The target is small ribosomal subunit protein bS6m from Pezizomycotina.

Target sequence: MLYELIAVVRPGNVTDVKEIAKTVGSTILRNGGVIRGLANWGVFSLPKPVSVRQMKHHHGHYFVVRYDASAKLHNEVRDFMRLEPRMIRAAHVKLGDGKLETLSRFGAPNWRAEGGEA

Starting minibinder sequence: DDDDEGERRWARYWRLFVRWRLRLEAALARDRSEEVAERETERFRRYVERNGLPAFLTRMFAVVARELLQ

The predicted pose of the binder on its target:
């Protein structure tokens, strides 16, 4: 099944985003998933300020992973996101049965992050 | 409870954003041009305004469109 993770990481250190993306990607690949793409969107506002671990956030660093996985692997990804202390928010979207194969490739991510609201 | 409600609201925003991005991806797959990217971005901007959605979504969509053109 094709899924998409939209991950919002605490801003300020791109290394946090890289490490989290690597761990998610490794988890997917080791458990028989296929990564269709990974994108670095950069730092943007949150729709509403979020308090995480007694820290209030107005912005987050967004990255996106599009991947094929079993339901079990998808749940493992959801669990990892919930336990990651540097994570502000995560959204998990089921894209469907693969109708989007030709459109699912993002290319390599650009970690220099010239996008975003800054 | 507030965390659950916040998570549902986030999921709704991102399902909408993903739907619009998939439309953009499909349009660019047929005609990879700045004109198509600008057209789809303007359509999304109007949707955001009409529905009272957070304005940063329009800026984010524009960044995504430029990355897809590269």
């Amino acid at each position: 099944m094709l899924y998409e993770l939209i991950a919002v990481v605490r801003p300020g250190n791109v290394t946090d985003v890289k490490e989290i993306a690597k761990t998610v990607g490794s988890t997917i690949l080791r458990n028989g998933g296929v990564i269709r793409g990974l994108a670095n969107w950069g730092v943007f506002s949150l729709p509403k300020p979020v308090s995480v671990r007694q820290m209030k956030h107005h912005h987050g660093h967004y990255f996106v992973v599009r991947y094929d996985a079993s339901a079990k692997l998808h749940n493992e990804v959801r669990d990892f996101m919930r336990l990651e202390p540097r994570m502000i928010r995560a959204a998990h979207v089921k894209l469907g049965d693969g109708k989007l194969e030709t459109l699912s490739r993002f290319g390599a991510p650009n970690w220099r992050a010239e996008g975003g609201e800054a | 409870d507030d965390d659950d409600e916040g998570e549902r609201r986030w999921a709704r925003y991102w399902r909408l954003f993903v739907r619009w991005r998939l439309r953009l991806e499909a349009a660019l797959a047929r005609d990879r041009s700045e004109e198509v990217a600008e057209r789809e971005t303007e359509r999304f901007r109007r949707y955001v305004e009409r529905n009272g959605l957070p304005a940063f979504l329009t800026r984010m969509f524009a960044v995504v469109a430029r990355e897809l053109l590269q």

All structures and binding outcomes here are computed predictions, and none has been measured.

## Design 1: W10F and R21K

Problem: Would W10F and R21K, both in the binder's first helix, disrupt binding to the target?

Solution: No, they enhance predicted binding, and this becomes the working design. Phe10 keeps the tryptophan's contacts with target Val8, Pro47 and Arg89, and trades Tyr62 for Ala90 and Ala91. Lys21, like the arginine, forms a salt bridge with target Glu4 and lies against Trp41, near the positive Arg66. Binder Glu7 also gains contact with target Arg89. The smaller ring may fit better, but either substitution could be responsible.

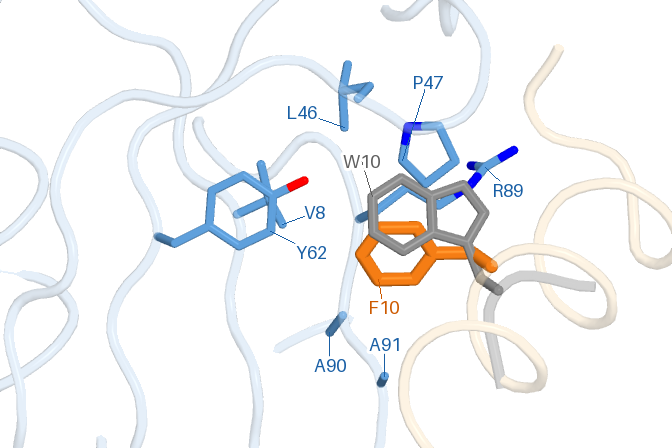
W10F near target Val8, Pro47, Tyr62, Arg89 and Ala91, with the old side chain gray, the new one orange and target residues blue. Throughout, dashed lines are the polar contacts of just the one model drawn; the discussion ignores those that don't recur across predictions.

## Design 2: D1W and F17Y

Problem: Is binding worse or better with D1W and F17Y?

Solution: Much worse, by prediction, so both are dropped. Binder Asp1 only grazes target Ser51 and Arg89, while Phe17, in the first helix, rests on target Trp41. The variant cannot be placed reliably. A hydroxyl may be unwelcome at that aromatic contact, but the new terminal tryptophan could also matter.

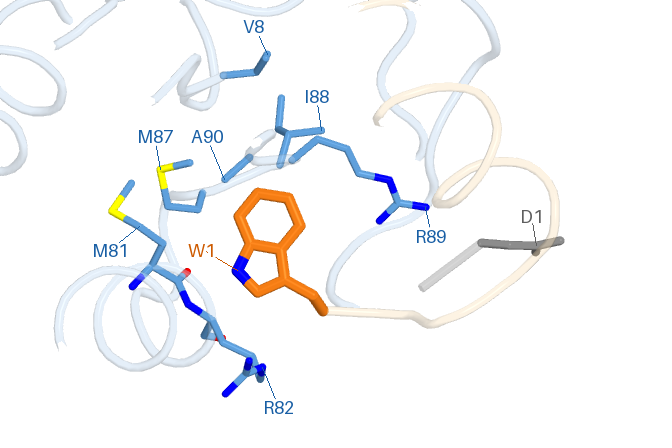
D1W laid onto the earlier pose, near target Val8, Met81, Arg82 and Arg89.

## Design 3: A26H

Problem: Could A26H give the binder a tighter hold on the target?

Solution: No, the predicted hold stays similar. Neither alanine nor histidine at this first-helix position makes lasting contact with the target, which probably explains the indifference. The working design keeps Ala26.

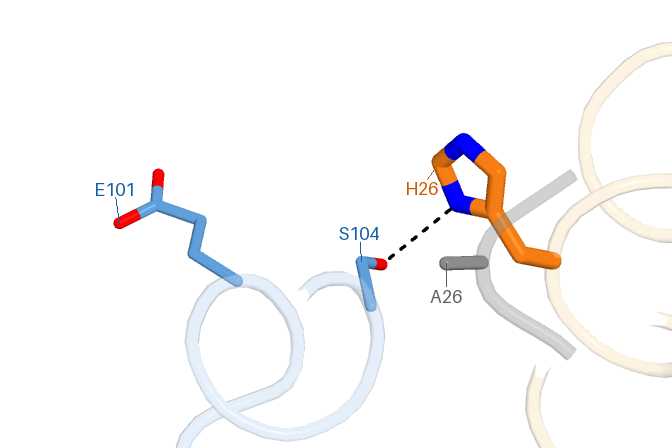
A26H with target Glu101 and Ser104.

## Design 4: L22Y and R30P

Problem: Comment on whether L22Y with R30P favours or disfavours binding.

Solution: The pair strongly disfavours predicted binding and is set aside. Beforehand, binder Leu22 sits against target Leu100, and binder Arg30 has no regular partner. Afterwards, no dependable pose emerges. Tyrosine may crowd the leucine's site, or proline, which lacks a backbone hydrogen-bond donor, may distort the first helix.

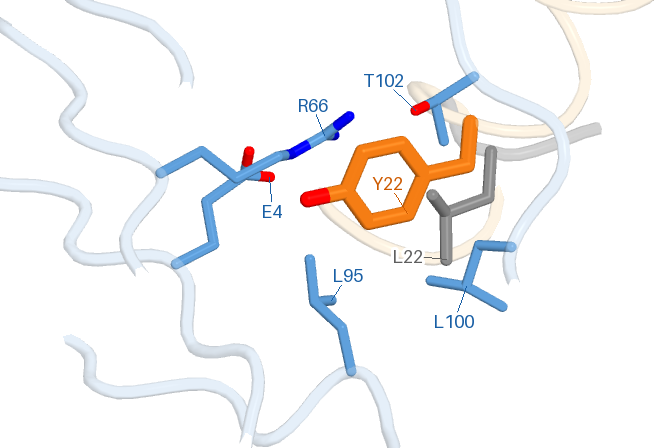
L22Y overlaid on the earlier pose, near target Leu95, Leu100 and Thr102.

## Design 5: F10D

Problem: Is complex formation favoured or disfavoured by F10D?

Solution: Heavily disfavoured in the model, so Phe10 stays. Its ring covers target Val8, Pro47, Arg89, Ala90 and Ala91, whereas the aspartate variant finds no convincing placement. Despite the nearby arginine, this patch is mostly nonpolar, and a short, charged side chain probably sacrifices packing while being costly to bury.

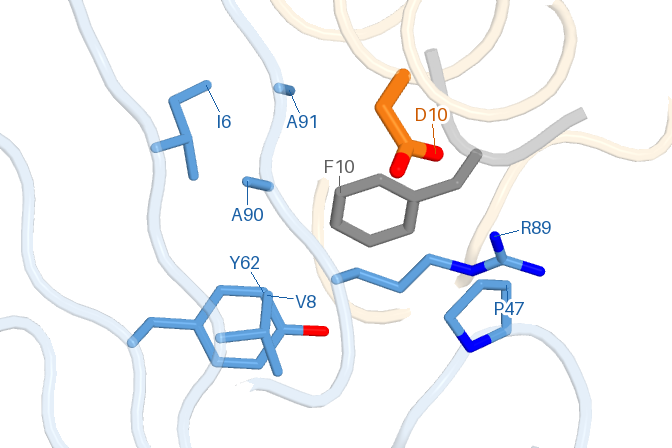
F10D among target Val8, Pro47, Arg89, Ala90 and Ala91.

## Design 6: K21G and R30Y

Problem: True or false: K21G with R30Y makes this a weaker binder.

Solution: True, it is predicted to be far weaker, and is not kept. The bound arrangement becomes uncertain. Glycine cannot replace Lys21's salt bridge to target Glu4 or its packing against Trp41, and it tends to loosen helices. Binder Arg30 has no stable contact to lose, so K21G is the likelier cause, though it is not tested alone.

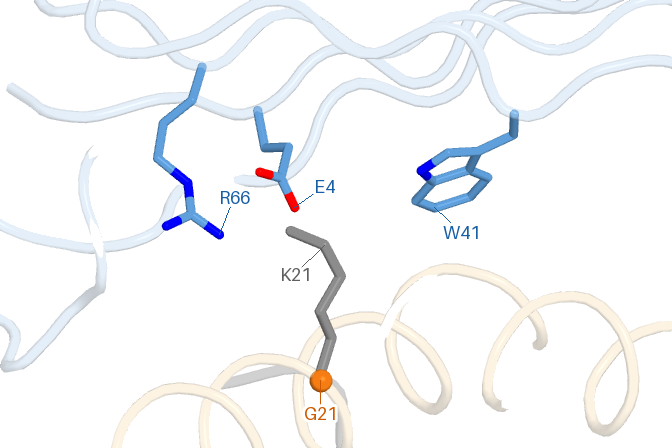
K21G laid onto the earlier pose, with target Glu4, Trp41 and Arg66.

## Design 7: R9A and R59P

Problem: Would R9A in the first helix and R59P in the third disrupt binding?

Solution: No, computed binding improves, and both join the working design. Binder Arg9 lies near target Lys48, so the neutral Ala9, which makes no steady contact, may relieve repulsion. Binder Arg59 skims target Phe44, Glu117 and Ala118, while Pro59 skims only Phe44. The binder also shifts on the target, and the gain cannot be assigned to either substitution.

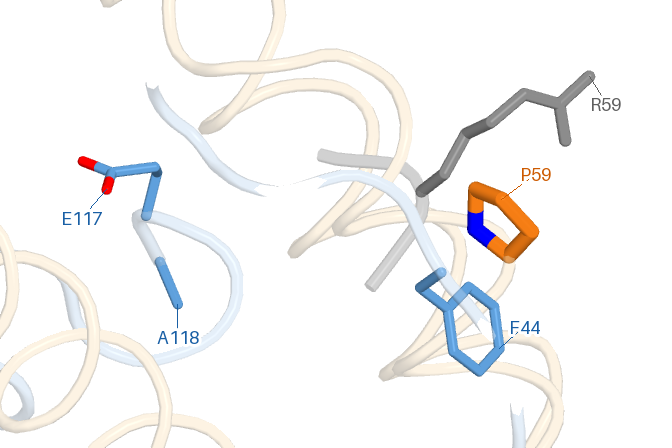
R59P with target Phe44, Glu117 and Ala118.

## Design 8: R23D and M60L

Problem: Is binding worse or better with R23D and M60L?

Solution: Predicted binding is worse, and neither is retained. In the third helix, Met60 touches target Trp41, Phe44 and Tyr62, but the branched Leu60 misses Tyr62. In the first, Asp23 brushes target Ser104, Arg105 and Phe106, where Arg23 has no steady contact. As the pose moves, binder Phe44 and Tyr47 meet target Phe106, and binder Pro59 replaces Phe56 against target Phe44. Methionine's reach may matter, but too much changes to be sure.

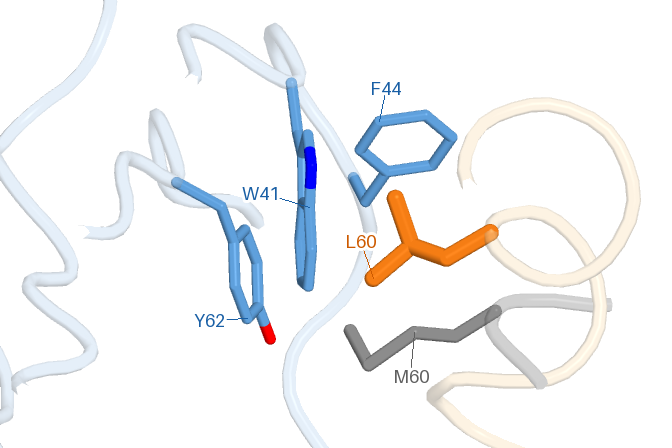
M60L beside target Trp41, Phe44 and Tyr62.

## Design 9: E25D

Problem: Could E25D tighten the binder's hold?

Solution: No, the modelled hold is far looser, so Glu25 remains. This first-helix glutamate forms a salt bridge with target Arg66, and with aspartate there is no trustworthy pose. The charge is the same but the side chain is one carbon shorter, which suggests that the charge must reach far enough to be useful.

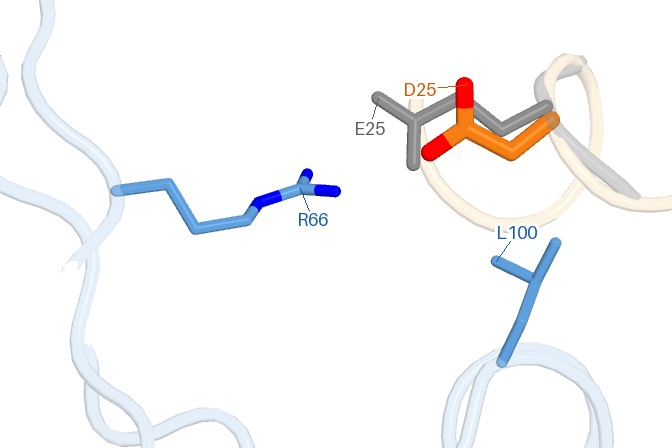
E25D overlaid on the earlier pose, with target Arg66 and Leu100.

## Design 10: F10L

Problem: Comment on whether F10L favours or disfavours binding.

Solution: It greatly disfavours computed binding and is discarded. Leu10 still touches target Pro47 and Arg89 but gives up Val8, Ala90 and Ala91. The pose shifts, and binder Phe56 leaves target Leu46. Taken with the tryptophan and aspartate variants, this suggests that the site needs a broad aromatic ring, and that hydrophobicity alone is insufficient.

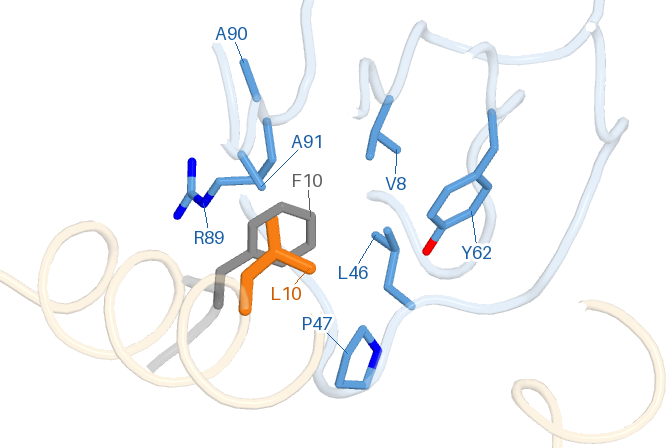
F10L among target Val8, Pro47, Arg89, Ala90 and Ala91.

## Design 11: R43Q and F56E

Problem: Is complex formation favoured or disfavoured by R43Q and F56E?

Solution: Disfavoured, by prediction, so the working design stands. Phe56, in the third helix, spans target Phe44, Ser45, Leu46 and Pro47, whereas Glu56 keeps only Ser45. In the second helix, Arg43 grazes target Gly115, and Gln43 instead leans on Arg112. The shifted binder also brings its Tyr47 to target Trp111 and its Val63 to target Phe44. Losing the ring's nonpolar packing plausibly outweighs these additions, although the substitutions are not separated.

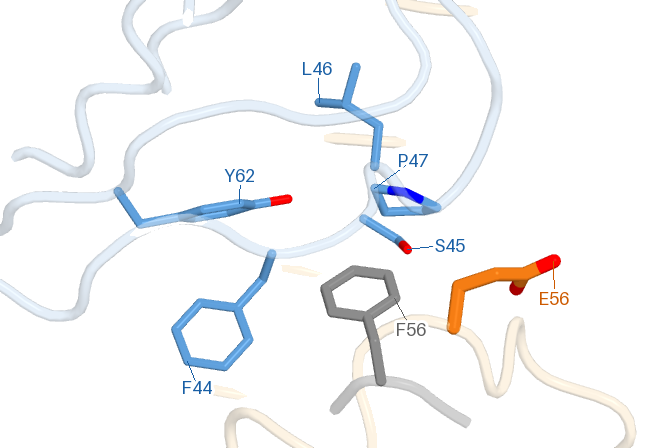
F56E beside target Phe44, Ser45, Leu46 and Pro47.

## Design 12: K21M and R43N

Problem: True or false: K21M with R43N weakens binding.

Solution: True, binding is expected to be much weaker, and both are dropped. The model cannot settle on a pose. Methionine approximates Lys21's length and might still lie against target Trp41, but it has no charge to pair with Glu4. Binder Arg43 hardly touches target Gly115, so the missing salt bridge is the more likely explanation, without excluding R43N.

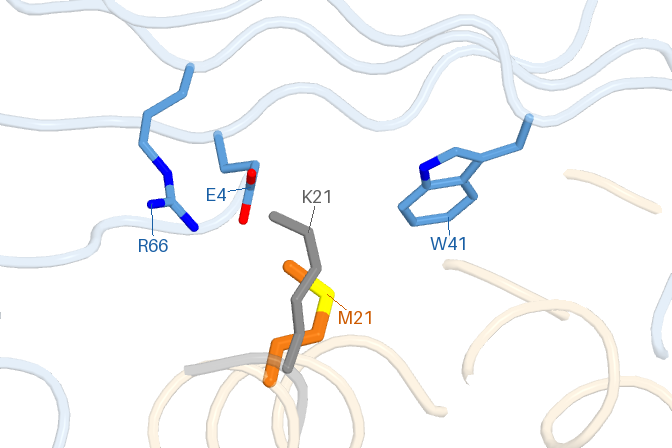
K21M laid onto the earlier pose, with target Glu4, Trp41 and Arg66.

## Design 13: R19H

Problem: Would R19H disrupt binding?

Solution: No, predicted binding looks undisturbed, although the pose shifts. Arg19, in the first helix, lightly touches target Phe106 and Gly107, and His19 is just as lightly engaged with target Thr102. Such glancing contacts seem to contribute little. The working design keeps Arg19.

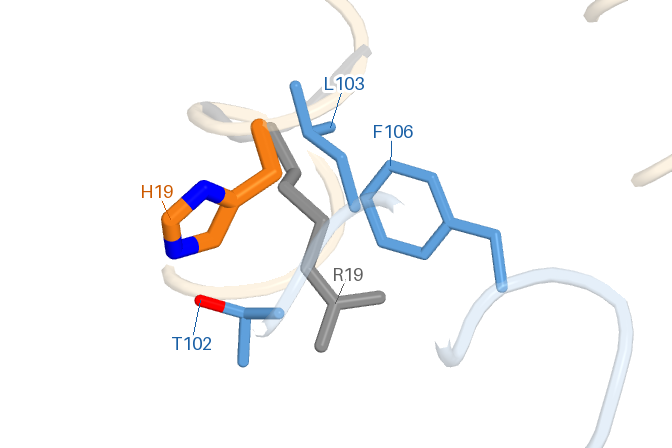
R19H with the old binder laid onto the new pose, near target Thr102, Leu103 and Phe106.

## Design 14: E67Q

Problem: Is binding worse or better with E67Q?

Solution: Better in the model, and Gln67 is carried forward. Glu67, in the third helix, only brushes target Ala39, Asn40 and Trp41, while Gln67 makes a hydrogen bond to the backbone of Asn40. An amide can donate a hydrogen bond where a carboxylate cannot, and is cheaper to remove from water, so it probably suits this strand better.

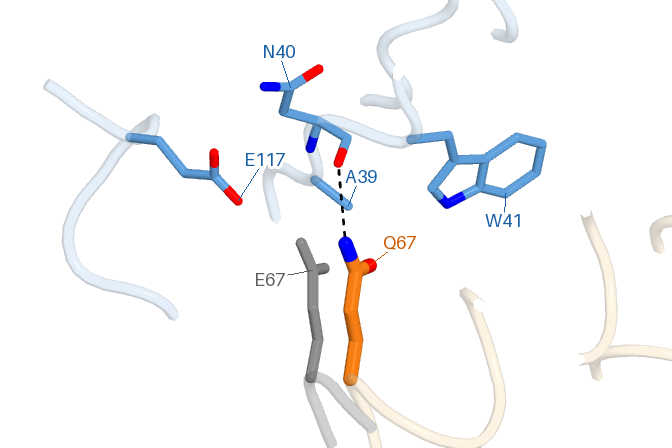
E67Q beside target Ala39, Asn40 and Trp41.

## Design 15: W14M and R15K

Problem: Could W14M and R15K, neighbours in the first helix, give a tighter hold?

Solution: Yes, a far tighter predicted hold, and both enter the working design. Met14 keeps the tryptophan's contacts with target Ile6, Tyr62 and Ala91 but not Trp41, and Lys15 rests on target Val93 as the arginine does. Binder Phe10 and Phe56 now reach target Tyr62, and binder Val18 reaches target Ile6. A slimmer, flexible methionine may let its neighbours settle closer, though Lys15 could share the credit.

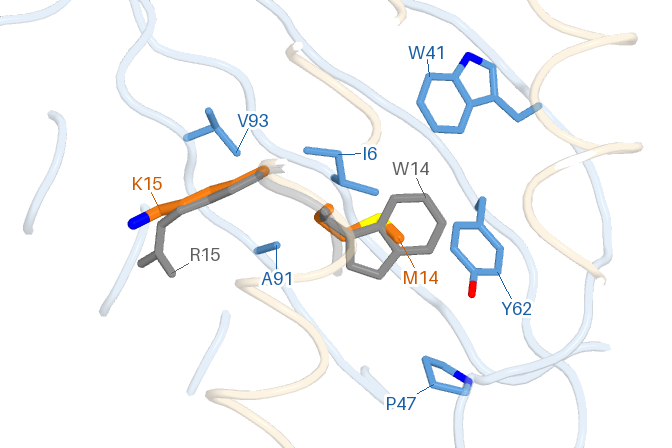
W14M and R15K with target Ile6, Trp41, Tyr62, Ala91 and Val93.

## Design 16: K21H and V64I

Problem: Comment on whether K21H with V64I favours or disfavours binding.

Solution: The pair sharply disfavours predicted binding and is not adopted. Binder Lys21 and Val64 both contact target Trp41, and the variant has no reliable placement. Histidine, shorter and mostly neutral, is unlikely to preserve the salt bridge with target Glu4, while the larger isoleucine may crowd Trp41 from the third helix.

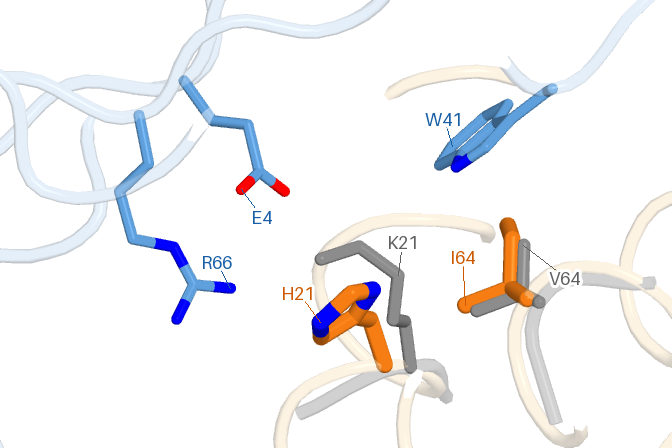
K21H and V64I overlaid on the earlier pose, with target Glu4, Trp41 and Arg66.

## Design 17: R32P

Problem: Is complex formation favoured or disfavoured by R32P?

Solution: Neither; computed formation is essentially unaffected, and Arg32 stays. The pose shifts, but neither side chain engages the target consistently. This position lies in a binder loop, where proline is often easier to accommodate than within a helix.

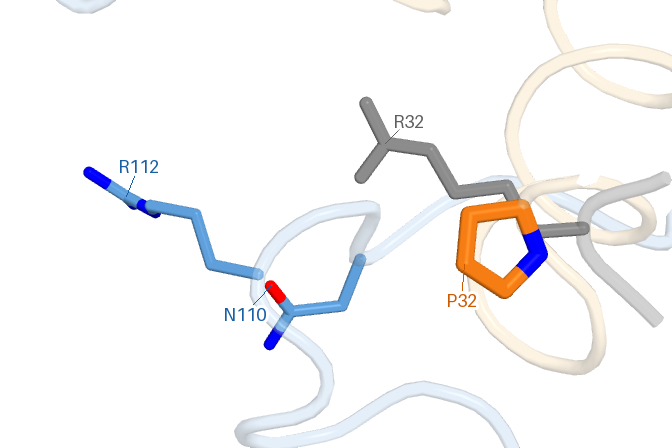
R32P with target Asn110 and Arg112.

## Design 18: V18Y and M60I

Problem: True or false: V18Y with M60I makes this a weaker binder.

Solution: True, it is predicted to be weaker, and neither is kept. Tyr18 retains valine's contacts with target Ile6 and Val93, adds Trp41, and both touches and hydrogen-bonds to Glu4. Ile60 meets the same aromatic residues as Met60. However, the pose moves, binder Lys21 loses its salt bridge to target Glu4, and binder Phe56 loses target Leu46. Tyrosine may compete with lysine for Glu4, though M60I could also contribute.

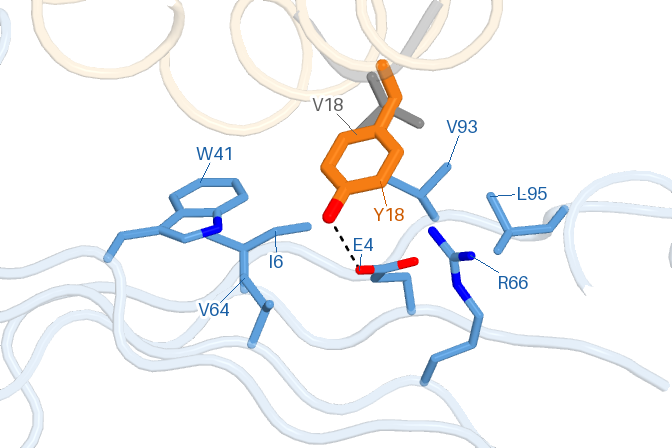
V18Y with the old binder laid onto the new pose, near target Glu4, Ile6, Trp41 and Val93.

## What the target wants from a binder

Design 15 is the best overall, with predicted binding far better than the start and a confidently modelled interface. It carries R9A, W10F, W14M, R15K, R21K, R59P and E67Q.

Final sequence: DDDDEGERAFARYMKLFVRWKLRLEAALARDRSEEVAERETERFRRYVERNGLPAFLTPMFAVVARQLLQ

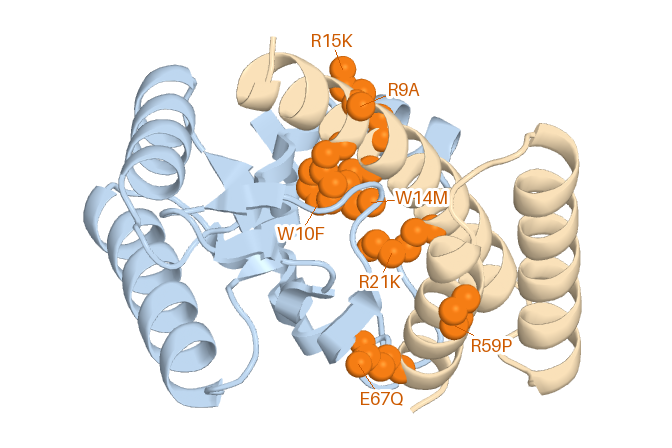
The whole final complex, with the target pale blue, the binder pale orange and side chains that differ from the start as orange spheres.

The predictions favour a largely nonpolar face built from the binder's first and third helices. On the first, aromatic Phe10 covers the patch around target Val8, Pro47 and Ala91, while flexible Met14 and compact Val18 share target Ile6. Binder Phe17 meets target Trp41, and binder Leu22 meets target Phe106. On the third, Phe56 lays a ring against target Leu46, Pro47 and Tyr62, Met60 spans target Trp41, Phe44 and Tyr62, and the binder's Val63 and Val64 add small hydrophobic contacts.

Around this face, they favour polar groups with suitable reach: lysine at 21 for target Glu4, glutamate at 25 for target Arg66, and glutamine at 67 for the backbone of target Asn40. A neutral residue at 9 may help near target Lys48, and binder positions 19, 26 and 32 tolerate the substitutions tried.

The predictions argue most directly against removing the ring at binder position 10 or shortening the acid at 25. With less certainty, because the evidence comes from paired substitutions, they also discourage losing the positive charge at 21, putting an acid at 56, branching the side chain at 60, or placing tyrosine at 17, 18 or 22.